# Minibinder substitutions against a bacterial DUF4440 protein

The target is a bacterial DUF4440 domain-containing protein.

Target sequence: MSFQDETAAFFANYVDAFARRDADALSELWEPVGLFPSPGGNFAMPREAFRDHCVTLMDFYRQQGVVRPLGKLLSASELFPNVAQARMAYRMEGEAGALIAEWEHVYILRRSDRWRISLTIADGEMAAWTARGAQL

Starting binder sequence: SERLRELLERLEGHSFAVIQYIMKAGYKAKRTNPERAERIRAQARNILSDEDIDELLEIYEEIVKAQ

In silico complex, binder last:
Amino acid sequence: MSFQDETAAFFANYVDAFARRDADALSELWEPVGLFPSPGGNFAMPREAFRDHCVTLMDFYRQQGVVRPLGKLLSASELFPNVAQARMAYRMEGEAGALIAEWEHVYILRRSDRWRISLTIADGEMAAWTARGAQL
Amino acid sequence: SERLRELLERLEGHSFAVIQYIMKAGYKAKRTNPERAERIRAQARNILSDEDIDELLEIYEEIVKAQ
Repeated sequence: MSFQDETAAFFANYVDAFARRDADALSELWEPVGLFPSPGGNFAMPREAFRDHCVTLMDFYRQQGVVRPLGKLLSASELFPNVAQARMAYRMEGEAGALIAEWEHVYILRRSDRWRISLTIADGEMAAWTARGAQL
Repeated sequence: SERLRELLERLEGHSFAVIQYIMKAGYKAKRTNPERAERIRAQARNILSDEDIDELLEIYEEIVKAQ
């Protein structure tokens, strides 16, 4: 299986876990500590905190009318052995395929026994929800 | 709320997930686990001013109480 196919399968599984609202599965696809770099600094989120946050985030998506979270792998590169970069486009659909919100995320992944997300770069998700006027 | 929207616009560039976490988990922890609340605030200070953290928590409290 090619690196591209492996990475596409990883993110298909990731998006499917969101669709199933499976916070345990989501958290296991991240490193034990995930990083969220931003212009203001870095935020480190342990897996247990990330799991709890996934529940909150999925509830928020439902409140916005999301019934189908979709994702597409736009690009992936193995930067070093066992270290990769990926870019995903996300599309949150409501009933009848209505567009609710969309954004892109960039990820760094690392492989030990398996690929896991190490970090995600500051995302377009905030801008997407703000432009919609979403209420948290 | 308009207040929240304006704050989130100022915080563009930060992870939406992280801001939600600070706001919601921070609020819950203040009520149930002061040590955890302090750990969350300490991490939040890496990326936000105390004023923005306070405003996030204040806005969320108002949202929760209005429900």

All structures and binding effects here are computed predictions, not measurements.

## Around target F43

The first design makes the substitution I47->N in binder helix 3, where isoleucine lies against target G40, G41, N42 and F43. The modelled interaction gets weaker, and the starting sequence remains the working design. The variant has no reliable placement, but a polar amide probably covers this stretch less well than isoleucine's hydrocarbon.

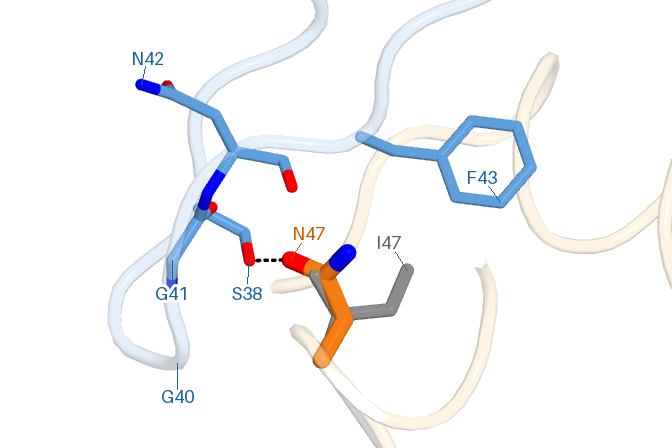
Binder I47->N, with the old side chain gray, the new one orange, and target S38, G40, G41, N42 and F43 blue. Here and below, any dashes link polar atoms that lie close in one sampled model; some don't hold up in repeat predictions, and the text doesn't count them.

Y21->N, in binder helix 2, replaces a ring that rests on target F43, M45 and A49. The predicted effect is strongly negative, so Y21 stays. The bound arrangement becomes uncertain; asparagine is likely too short and polar for this hydrophobic patch.

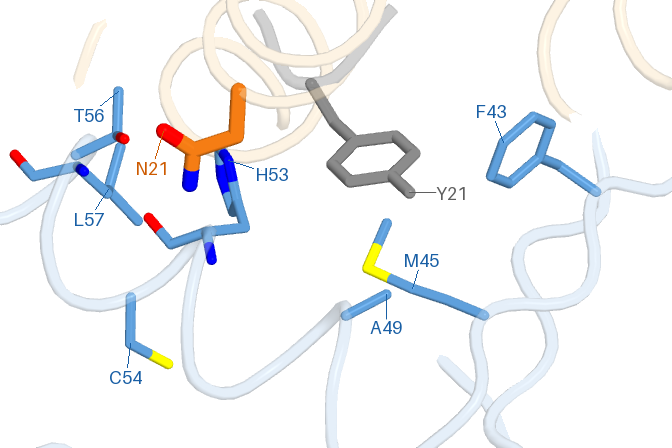
Binder Y21->N, laid onto the earlier design's pose, near target F43, M45, A49 and H53.

Also in helix 2, V18->Y changes a valine touching target F36 and F43. This design is expected to be a much weaker binder and is set aside. Its contacts cannot be assigned with confidence, though a bulky ring may not fit where valine meets the phenylalanines.

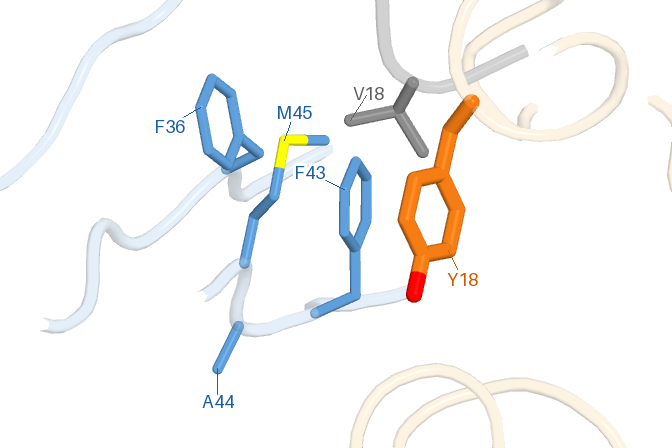
Binder V18->Y with target F36, F43, A44 and M45.

V18->L puts leucine at the same site against target F36 and F43. The modelled interaction weakens, and V18 is retained. Again the placement is unreliable. Since leucine costs less than tyrosine, the pattern suggests a tight space where the penalty grows with size.

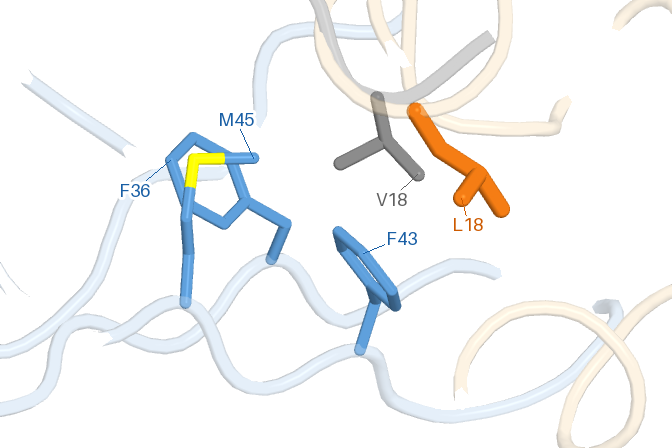
Binder V18->L with target F36, F43 and M45.

## From binder helix 1 into helix 2

E9->Q removes the charge from a helix 1 residue that contacts target T130. The predicted effect is neutral, and the working design keeps E9. Glutamine touches T130 too, so this contact appears not to depend on charge.

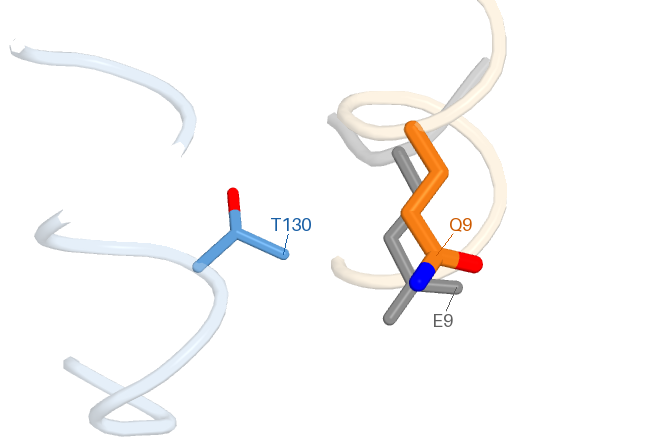
Binder E9->Q beside target T130.

In the loop after helix 1, H14->Y replaces a histidine lying against target S38. The modelled interaction gets stronger, and Y14 enters the working design. Tyrosine keeps the S38 contact, reaches target P39 and hydrogen-bonds to the backbone of G40, while binder A17 loses its packing against target H53. The longer, hydroxyl-tipped ring probably anchors the binder's loop to the target's.

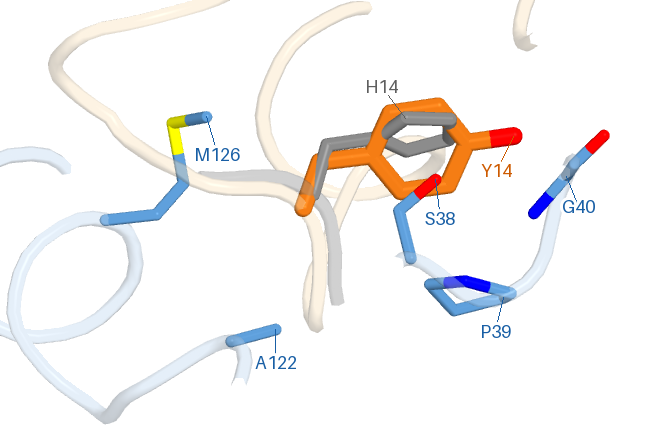
Binder H14->Y with target S38, P39, G40, A122 and M126.

F16->Q alters the start of helix 2, where phenylalanine sits among target L57, F60, E125, M126, W129 and L136. A much weaker binder is expected, and F16 stays. No dependable bound structure emerges. A flexible amide presumably cannot replace a broad nonpolar ring in this largely hydrophobic pocket.

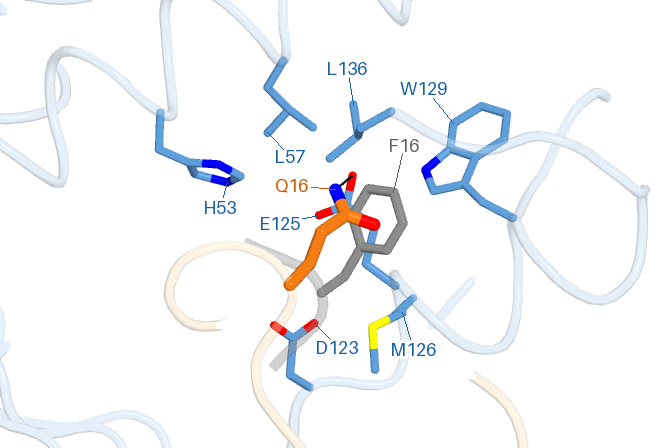
Binder F16->Q among target residues including L57, E125, M126, W129 and L136.

L7->F enlarges a helix 1 residue that has no persistent contact with the target. The predicted effect is positive, and F7 is carried forward. Phenylalanine makes no lasting target contact either. Among the shifts elsewhere, binder R5 gains target G133 and L136, while binder L8 and M23 lose L136. The helix may settle differently, but the contacts do not explain the gain.

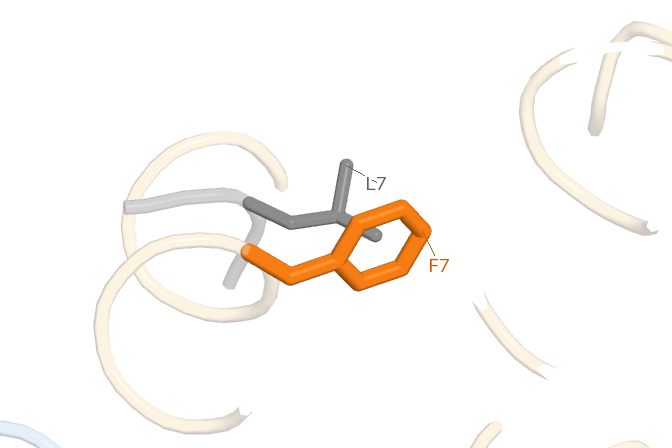
Binder L7->F, with no target residue close enough to be drawn.

Y14->N exchanges the loop tyrosine, which touches target S38, P39 and G40 and bonds to the G40 backbone. The modelled interaction gets much weaker, so Y14 remains. The variant cannot be positioned reliably. Asparagine can form hydrogen bonds, but likely lacks the reach and flat surface to span this loop.

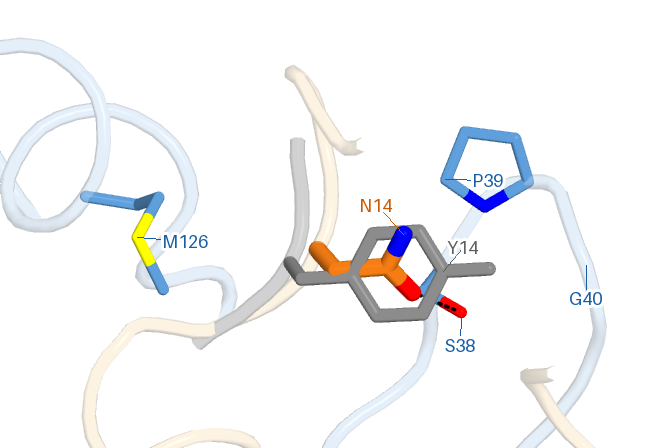
Binder Y14->N with target S38, P39, G40 and M126.

## Binder helix 2 and its entry loop

M23->A shortens a helix 2 methionine that has no consistent target contact in the working design. The result is expected to be a stronger binder, and A23 is adopted. Alanine only grazes target L136. However, binder Q20 gains a hydrogen bond to target H53, binder K24 gains one to the L136 backbone, and binder L4 meets target Q135, while binder R5 lets go of target T130, G133 and L136. Removing bulk may let neighbouring residues approach the target more closely.

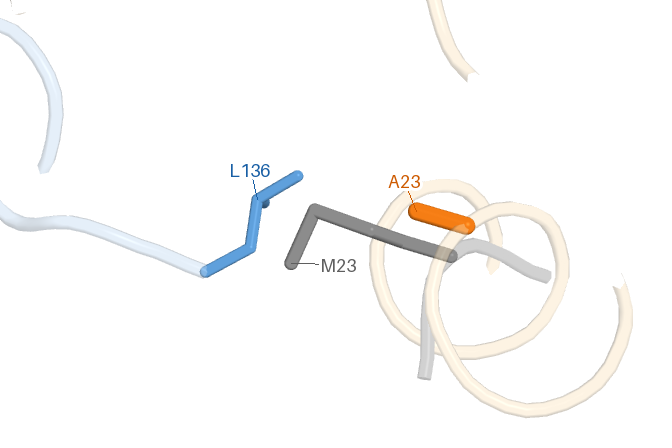
Binder M23->A beside target L136.

Y21->T replaces the tyrosine now covering target F43, M45, A49 and H53. The predicted effect is large and negative, leaving Y21 in place. Threonine touches M45 and H53 and hydrogen-bonds to the latter, but misses F43 and A49, and the new bonds from binder Q20 and K24 disappear. As with asparagine, a small polar residue seems unable to make up for the ring's coverage.

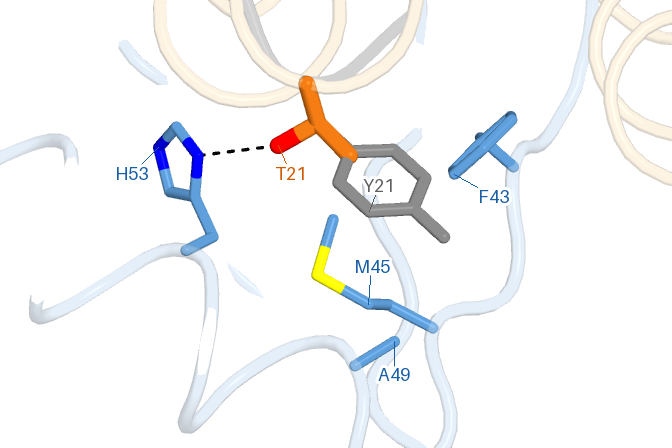
Binder Y21->T with target F43, M45, A49 and H53.

With Y14->R, arginine takes the place of the ring lying along target S38, P39 and G40. The modelled interaction weakens sharply, and the substitution is dropped. Arginine merely brushes target S38, G40, A122, D123 and M126, without the backbone hydrogen bond. Together with the asparagine result, this suggests that a rigid ring matters, and that length alone is insufficient.

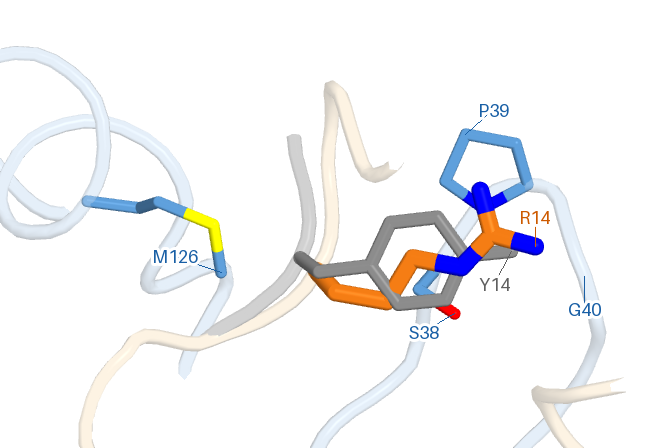
Binder Y14->R with target S38, P39, G40 and M126.

F16->Y adds a hydroxyl to the ring held by target F60, E125, M126, W129 and L136. Predicted binding is about the same, so F16 is kept. Tyrosine preserves those contacts and bonds to the L136 backbone, while binder Y60 loses its contact with that residue. The ring probably does most of the work, and the new bond may only repay the cost of taking a hydroxyl out of water.

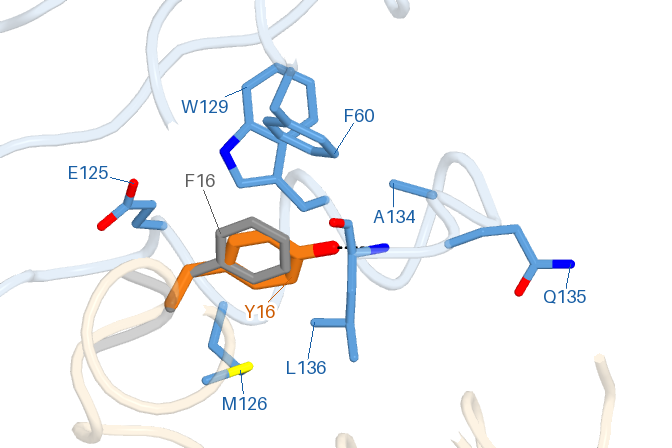
Binder F16->Y among target residues including F60, E125, M126, W129 and L136.

I19->V trims a helix 2 isoleucine that leans on target M126. The modelled interaction is essentially unchanged, and I19 stays. Valine still reaches M126, although binder A17 loses contact with target L57. Either branched hydrophobic side chain appears adequate here.

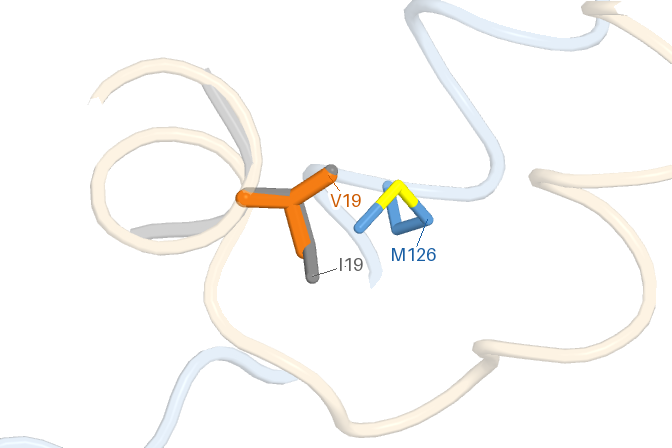
Binder I19->V beside target M126.

G13->H gives a side chain to a loop position that only skims target P37, S38 and P39. The predicted effect is positive, and H13 joins the working design. Histidine rests against target P39 and D123 and hydrogen-bonds to D123. Nearby, target L57 trades binder A17 for F16, and binder Y14 loses its packing against target G40 but keeps the hydrogen bond. The gain plausibly comes from giving the acidic D123 a polar partner while covering the proline.

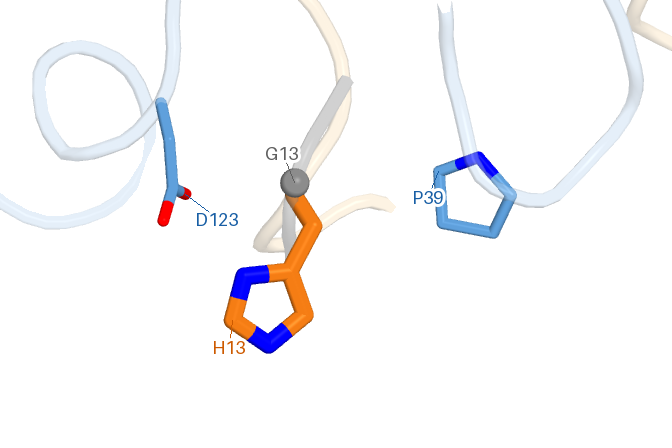
Binder G13->H with target P39 and D123.

## Binder helix 4 and the target's C terminus

Y60->W enlarges a helix 4 ring that touches target L136. The design is expected to bind about equally well, and Y60 is retained. Tryptophan also meets L136. Elsewhere, target T130 trades binder E9 for L8, and binder Q20 reaches target L57. Tyrosine seems to supply enough surface already.

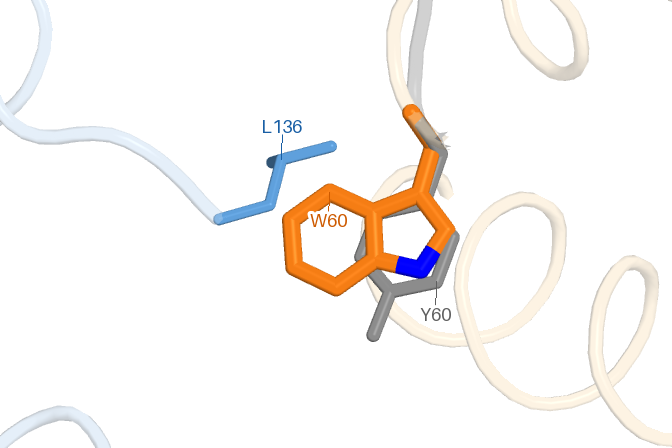
Binder Y60->W beside target L136.

## The whole interface

The best design combines L7->F, G13->H, H14->Y and M23->A. It is expected to be a much stronger binder than the start, and its interface is modelled with confidence.

Final binder sequence: SERLREFLERLEHYSFAVIQYIAKAGYKAKRTNPERAERIRAQARNILSDEDIDELLEIYEEIVKAQ

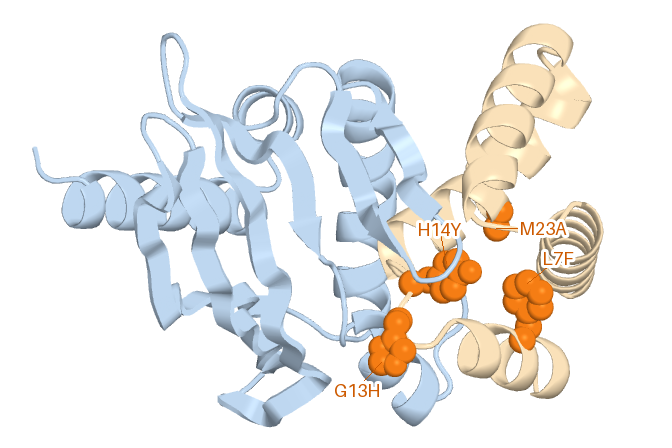
The final complex, with the target pale blue, the binder pale orange and the side chains that differ from the start as orange spheres.

The predictions favor a hydrophobic face on binder helix 2: phenylalanine or tyrosine at 16 for the pocket around target F60, M126 and W129, tyrosine at 21 across target F43, M45 and A49, and a compact valine at 18 against target F36 and F43. In helix 3, isoleucine is preferred to asparagine at 47, along target G40 to F43.

In the binder's loop, they favor rings that also form hydrogen bonds, with histidine at 13 for target D123 and tyrosine at 14 for the target G40 backbone. Alanine at 23 and phenylalanine at 7 help, apparently indirectly, while the conservative substitutions at 9, 19 and 60 make little difference.

The substitutions predicted to weaken binding, and so best avoided, are added bulk at 18, smaller polar side chains in place of the rings at 14, 16 and 21, arginine at 14, and asparagine at 47.